# Editing a minibinder against a gammaproteobacterial cytochrome c

The target is cytochrome c from Gammaproteobacteria.

Target sequence: MKNRFLVYLSLTVLLCAGSVSAEDEPNMIGTMGKMQLFLHKLSLSVEADNPKLADFYAHELEENIEAAKRIDEYHDIPVGQLTEAMLVPSFEAFESALESDDPEQIRSRMGELINACNACHQATDYGFIHIQPSESNPYMQSFEPKGD

Starting binder sequence: DEEKKLKEEVKKKKEELKELAKELEAKDSSLANQIIENLEKAKKSGNEKKTVRILNFLIKRVKKSLEKGEPDAHLKAILSAVIDFVEKQ

The predicted pose of the binder on its target:
């Protein structure tokens, strides 16, 4: 491969590589922020026994789990591989519970999903970031089922 | 070539983790046996670069546990999940 053929081009690539490229690899902080947003709304949907809304936010959360799987490394942490190994199984179990339409299973799997978030944080020395259920609805949004 | 170097690096990192597991045995023989047993089950990796990355992470975690002298309650769960992932690649 002759991608060293121009020193100027190599320096340009190195400068871009020195900052995280947003084109194909998602931003780590932004991805975690979106996962937290949709996990929060998912949790509120589960607490309200609103399976249609829970299904919607489960799909939004899934999109961001897939984005996290595409992150190769963050500070030498293999985020994508850890996401796939540690988070995806609990998310798939939660999705199966949604398909069963069993409120107790859905709540149980929601708890396990939150635990998986924390397990990865603890495993990577980020245990000072602790995810927990929220008691409040800070959104201009009702999570109660509407007319069904 | 580069693939041969990566395969040799995987072998080297597996041996390093196995030796660290033997050091861990005095503190947590159950965890040490789990590491060694799962490394032997992880016969082949389809992606050596990803495998080296995960092995380096695991080596770092075991070394940190040995340095602190504290049991790492989460290390067992991490090892099981990650080694299963490596086996599926």
């Amino acid at each position: 491969m002759k991608n060293r053929f121009l020193v100027y081009l190599s320096l340009t690539v190195l400068l871009c590589a020195g900052s995280v490229s947003a084109e194909d690899e998602p931003n780590m902080i932004g991805t975690m922020g979106k996962m937290q947003l949709f996990l929060h709304k998912l949790s509120l949907s589960v607490e309200a026994d609103n399976p249609k809304l829970a299904d919607f936010y489960a799909h939004e959360l899934e999109e961001n789990i897939e984005a996290a799987k595409r992150i190769d490394e963050y500070h030498d942490i293999p985020v994508g591989q850890l996401t796939e190994a540690m988070l995806v199984p609990s998310f798939e179990a939660f999705e199966s519970a949604l398909e069963s339409d069993d409120p107790e299973q859905i709540r149980s799997r929601m708890g396990e999903l939150i635990n998986a978030c924390n397990a990865c944080h603890q495993a990577t020395d980020y245990g000072f970031i602790h995810i927990q259920p929220s008691e409040s609805n800070p959104y201009m949004q009702s999570f109660e089922p509407k007319g069904d | 070539d580069e693939e041969k170097k990566l395969k040799e690096e995987v072998k080297k990192k597996k041996e390093e983790l196995k030796e660290l597991a033997k050091e861990l045995e005095a503190k947590d023989s159950s965890l040490a046996n789990q590491i060694i047993e799962n490394l032997e089950k992880a016969k082949k990796s389809g992606n050596e670069k990803k495998t080296v990355r995960i092995l380096n992470f695991l080596i770092k975690r075991v070394k940190k546990s040995l340095e602190k002298g504290e049991p790492d309650a989460h290390l067992k769960a991490i090892l099981s999940a990650v080694i299963d992932f490596v086996e599926k690649q």

Every structure and binding effect described here was predicted by computer, not measured.

## F57A and R61Y

The first variant combined F57A and R61Y in the binder's third helix, and it is expected to be a weaker binder than the starting design. F57 had rested against the target's P78, L82 and T124. R61 had hydrogen-bonded to the backbone of target A123 and formed a salt bridge with target D125.

The variant could not be placed reliably on the target, so its contacts are unknown. Alanine gives up the ring that covered a largely nonpolar patch, and tyrosine lacks the charge that paired with aspartate. Either loss could have mattered. The starting design remained the baseline.

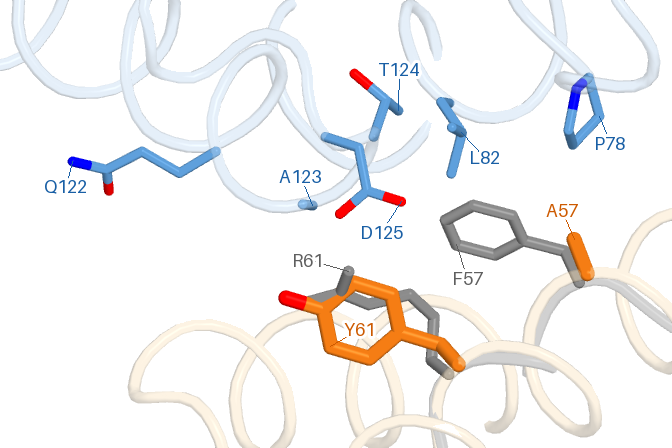
F57A and R61Y laid onto the earlier design's pose, with old side chains in gray, new ones in orange and target residues, including P78, L82, A123 and D125, in blue. Dashes in these pictures mark polar contacts in a single prediction; a bond that most other predictions lack is treated as absent in the text.

## H74I, A77R and I78M

With H74I, A77R and I78M in the fourth helix, the modelled interface improved. H74 had hydrogen-bonded to the target's Q122. Isoleucine gave up that bond but lay against both Q122 and A123. R77 reached target A119, where alanine had made no lasting contact, and M78 kept the old isoleucine's contacts with target M86 and A123.

Elsewhere, binder F57 picked up target I77, and binder A81 picked up target M86. Broader nonpolar coverage plausibly outweighed the lost hydrogen bond, though the gain cannot be assigned to one edit. All three were carried into the new baseline.

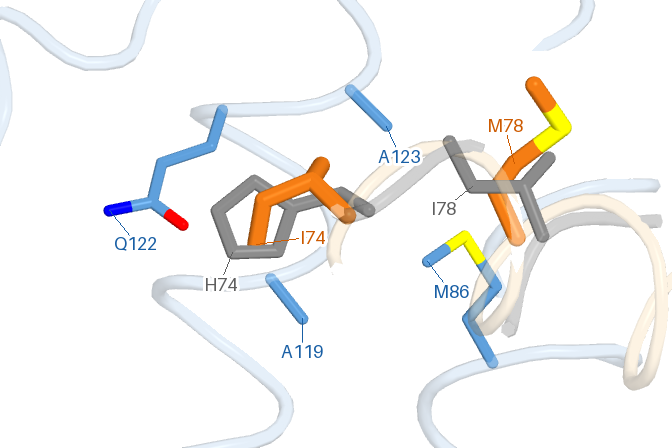
H74I and I78M beside the target's M86, A119, Q122 and A123.

## I74Y, M78F and A81W

Putting aromatic rings on the same helix through I74Y, M78F and A81W is expected to give a much weaker binder. In the baseline, I74 met the target's Q122 and A123, while M78 and A81 both touched target M86.

No dependable binding arrangement emerged. All three replacements are bulky, and tryptophan is far larger than alanine, so together they may have prevented the helix from settling against the target. The baseline was kept.

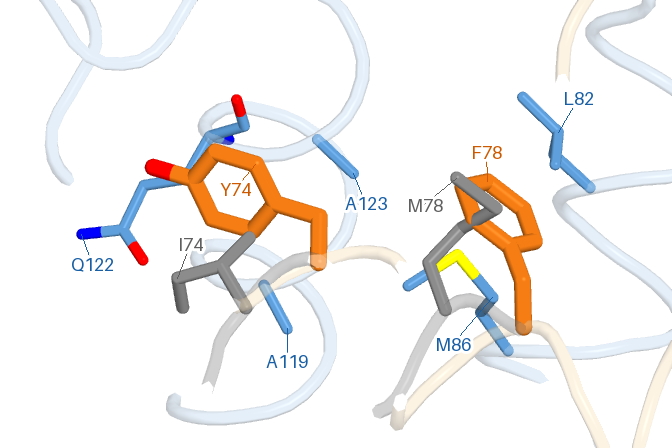
I74Y and M78F laid onto the earlier design's pose, near the target's L82, M86, Q122 and A123.

## K50T

The single edit K50T, in the third helix, made the modelled interface deteriorate sharply. K50 had lain against the target's Q81 and shared a hydrogen bond with it involving the backbone. With threonine, the binder's position on the target became uncertain.

Threonine is short, uncharged and branched close to the backbone, which makes it less comfortable in a helix. It probably could not replace lysine's long reach along this acidic part of the target. K50 stayed.

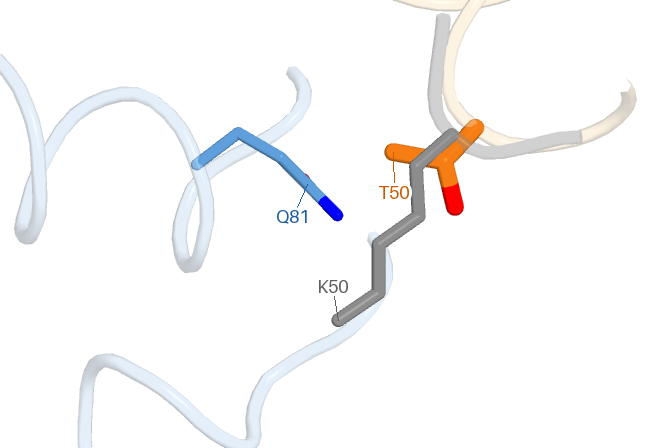
K50T next to the target's Q81.

## R61Q, I74E and A81P

Combining R61Q, I74E and A81P left the modelled interface about as good as the baseline's. Q61 preserved the hydrogen bond to the backbone of target A123 but lost the salt bridge to D125. E74 only grazed target Q122, and P81 only brushed target A85 and M86.

Other contacts shifted. Binder F57 traded target I77 and T124 for A123, binder R53 left target P78, and binder M78 and V82 gained target Q122 and L82, respectively. This repacking may have offset the losses, even with a helix-disrupting proline present. None of the edits was kept.

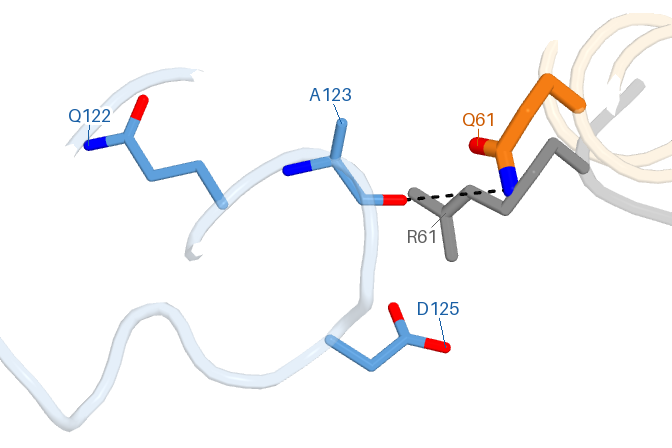
R61Q near the target's Q122, A123 and D125.

## R53H

R53H, in the third helix, is expected to make a stronger binder. Arginine had touched the target's D72, E73 and P78, forming a salt bridge with E73. Histidine stayed against E73 and P78 and hydrogen-bonded to the backbone of target D76. Binder F57 lost its contact with target T124.

Although this target loop is acidic, a compact ring with a backbone hydrogen bond apparently suited it better than a long, positively charged side chain. Exposed salt bridges often contribute little because water competes for both partners. H53 joined the baseline.

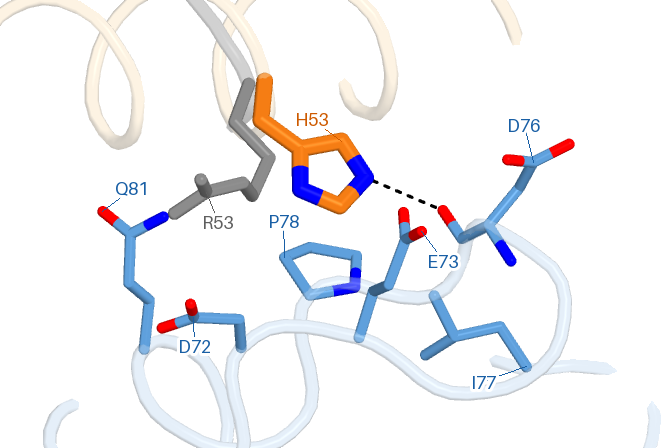
R53H beside the target loop carrying D72, E73, D76 and P78.

## F57W, R61K and F85G

The modelled interface deteriorated badly with F57W, R61K and F85G. Beforehand, F57 had covered the target's I77, P78 and L82, R61 had engaged target A123 and D125, and F85, in the fourth helix, had rested on target E84 and A85.

The prediction offered no trustworthy placement for this variant. Tryptophan may crowd the site that phenylalanine filled, lysine keeps arginine's charge but has fewer hydrogen-bonding options, and glycine removes a ring while loosening the helix. Their effects could not be separated, and all three were dropped.

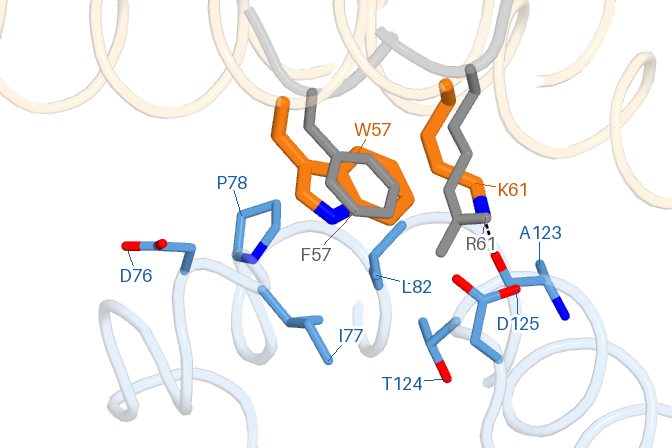
F57W and R61K with the target's I77, P78, L82, A123 and D125.

## D84N and V86L

A much stronger binder is expected from D84N and V86L, both in the fourth helix. Neither position held a steady contact with the target before or after. The only addition was between their neighbour, binder F85, and target Q81.

The contacts do not explain so large a gain. Asparagine removes a negative charge from a binder facing an acidic target, and leucine favors helices more than valine does, so the effect may have been indirect. Both edits entered the baseline.

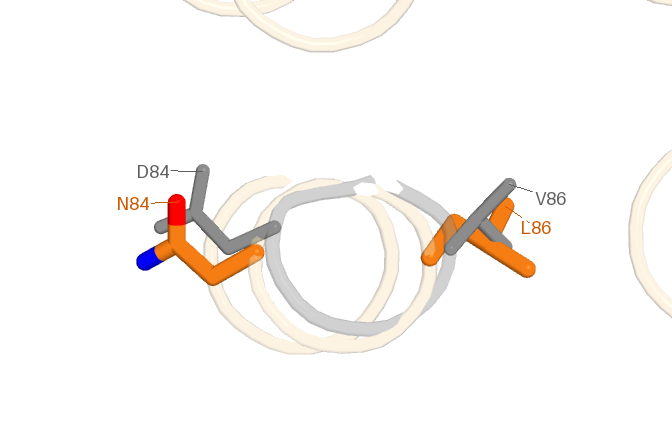
D84N and V86L, with no target residue close enough to be drawn.

## R77I

Changing the fourth helix with R77I is expected to give a weaker binder. Arginine had lain against the target's A119, whereas isoleucine made only glancing contact with A119 and M86.

The long stem of arginine can provide nonpolar packing while its charged tip stays in water. Isoleucine is more hydrophobic but seems to have lacked the reach. R77 was retained.

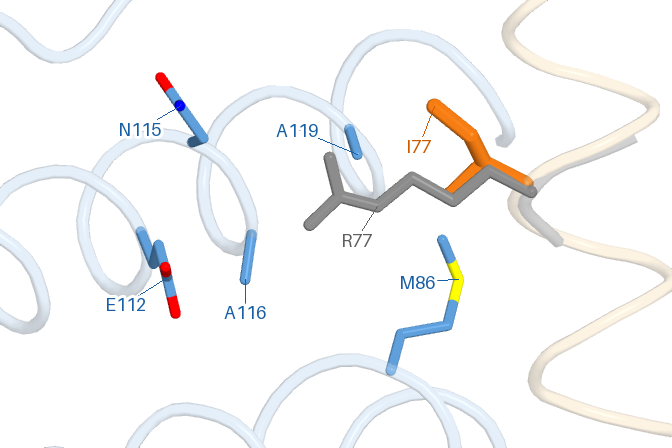
R77I near the target's M86, A116 and A119.

## E15A

E15A, in the first helix, made essentially no difference to the modelled interface. Neither glutamate nor alanine had a lasting target contact, and both sit well in helices. Removing a negative charge here brought no evident benefit, so the baseline stood.

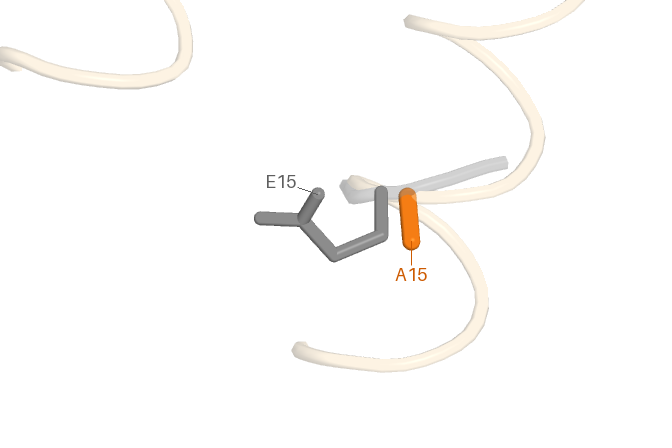
E15A, with no target residue near enough to show.

## H53R and A81P

Pairing H53R with A81P caused a large deterioration in the modelled interface. The restored arginine formed salt bridges with the target's D72 and E73 but gave up histidine's contact with P78 and its bond to the D76 backbone. A81 had sat against target A85 and M86, while proline just skimmed A85.

Binder K50 also lost its salt bridge to target D72, binder M78 lost target L82, and binder F57 exchanged target I77 for T124. The result fits the earlier preference for histidine at position 53. Proline may have added to the cost, although it had been tolerated alongside different edits. Neither change was kept.

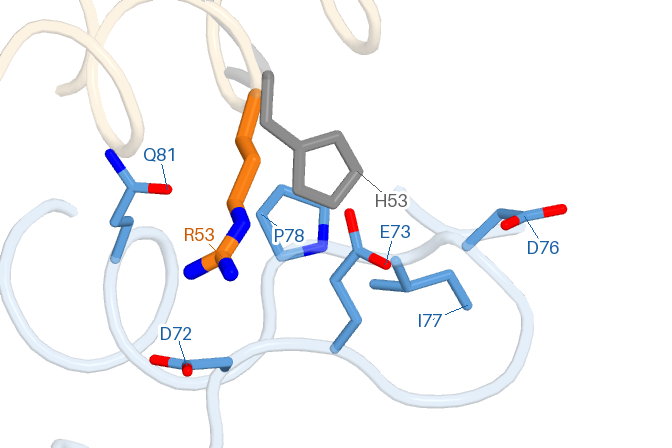
H53R facing the target's D72, E73, D76 and P78.

## I54Q

With I54Q alone, the design is expected to be a far weaker binder. I54, in the third helix, had nestled against the target's P78 and Q81. The glutamine variant had no well-defined position on the target.

A proline ring offers a nonpolar surface that suits isoleucine. Putting an amide there likely sacrificed that fit and introduced a polar group in need of hydrogen-bond partners. I54 stayed.

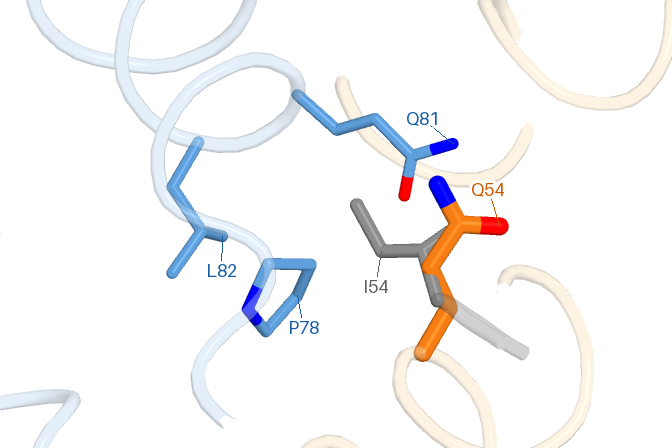
I54Q beside the target's P78, Q81 and L82.

## D1S, E70S and K88R

The modelled interface held roughly steady with D1S, E70S and K88R. Binder positions 1 and 70 lie in loop regions and had no sustained target contact in either form. R88, near the end of the fourth helix, came just within reach of target E84, which lysine had not engaged. That faint contact brought no clear gain, and the edits were left behind.

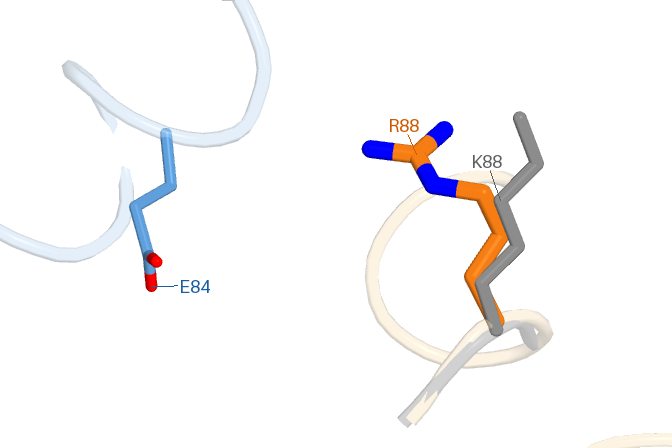
K88R near the target's E84.

## E37Q

After E37Q, in the second helix, the design is expected to bind about as well as the baseline. Neither side chain engaged the target. As with E15A, removing an acidic group outside the interface had little apparent effect, and the baseline was unchanged.

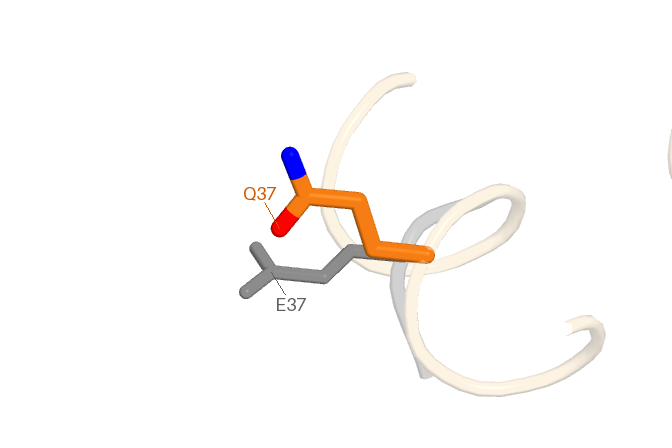
E37Q, with no target residue within drawing range.

## P71G and F85Y

The modelled interface deteriorated when P71G and F85Y were introduced together. Position 71, in the loop before the fourth helix, made no steady target contact as either residue. Y85 kept phenylalanine's contacts with the target's Q81, E84 and A85 and added a hydrogen bond to Q81.

The contacts alone do not account for the decline. Glycine may have loosened the loop, or the tyrosine hydroxyl may have cost more to remove from water than its new bond repaid. Both edits were discarded.

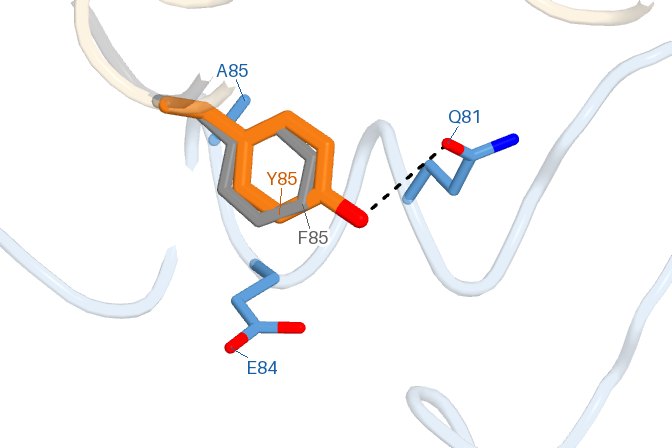
F85Y against the target's Q81, E84 and A85.

## E23K and F85Y

Combined with E23K in the first helix, F85Y is expected to yield a much weaker binder. Position 23 stayed clear of the target. Y85 again lay against target Q81, E84 and A85, this time without the hydrogen bond, and binder A81 lost its contact with target A85.

These small shifts hardly explain the size of the drop. Both tyrosine variants fared worse, which casts suspicion on the hydroxyl, but F85Y was never tried alone. The baseline was kept.

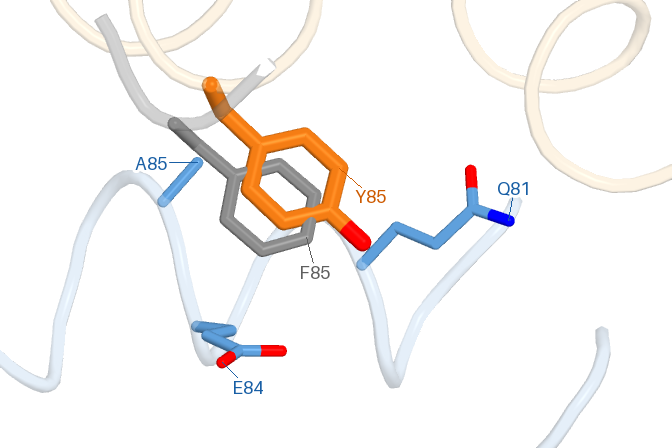
F85Y, from the variant that also carried E23K, beside the target's Q81, E84 and A85.

## The final design

The best design carried R53H, H74I, A77R, I78M, D84N and V86L. It is expected to be a much stronger binder than the starting design, and its interface was predicted with confidence.

Final binder sequence: DEEKKLKEEVKKKKEELKELAKELEAKDSSLANQIIENLEKAKKSGNEKKTVHILNFLIKRVKKSLEKGEPDAILKRMLSAVINFLEKQ

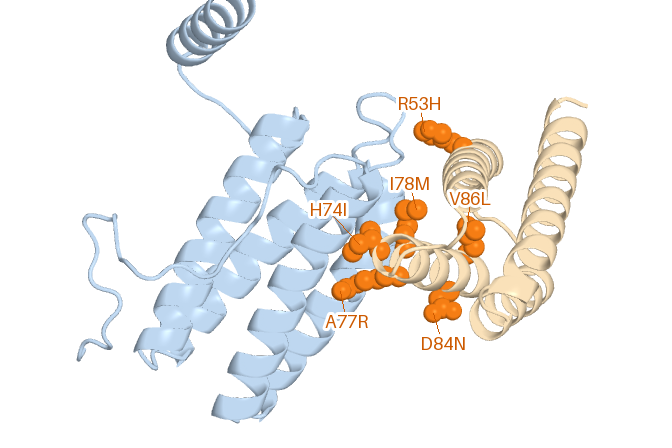
The whole final complex, with the target in pale blue, the binder in pale orange and side chains that differ from the start as orange spheres.

## What this target wants from a binder

The predictions favor nonpolar packing from the binder's third and fourth helices, bordered by polar contacts. On the third helix, I54 and F57 cover the target surface around P78. K50 reaches target D72 and Q81, and H53 bonds to the backbone of target D76. Single edits support a long lysine at 50, histidine over arginine at 53 and a hydrophobic side chain at 54. R61 pairs with target D125, although one variant lost that salt bridge at no net cost.

On the fourth helix, the favored set is an aliphatic I74 against target A119, Q122 and A123, a long R77 reaching A119, and a flexible M78 against L82, M86 and A123. A small A81 lies over target A85 and M86, with F85 beside Q81, E84 and A85. N84 and L86 are worth keeping as a pair, though they make no steady target contact.

The predictions argue against threonine at 50, glutamine at 54, isoleucine at 77 and loading positions 74, 78 and 81 with aromatics all at once. Replacing F57 or F85 also went poorly, though always alongside other edits. Removing negative charges from the first two helices changed little, and extra salt bridges or hydrogen bonds did not guarantee a better modelled interface.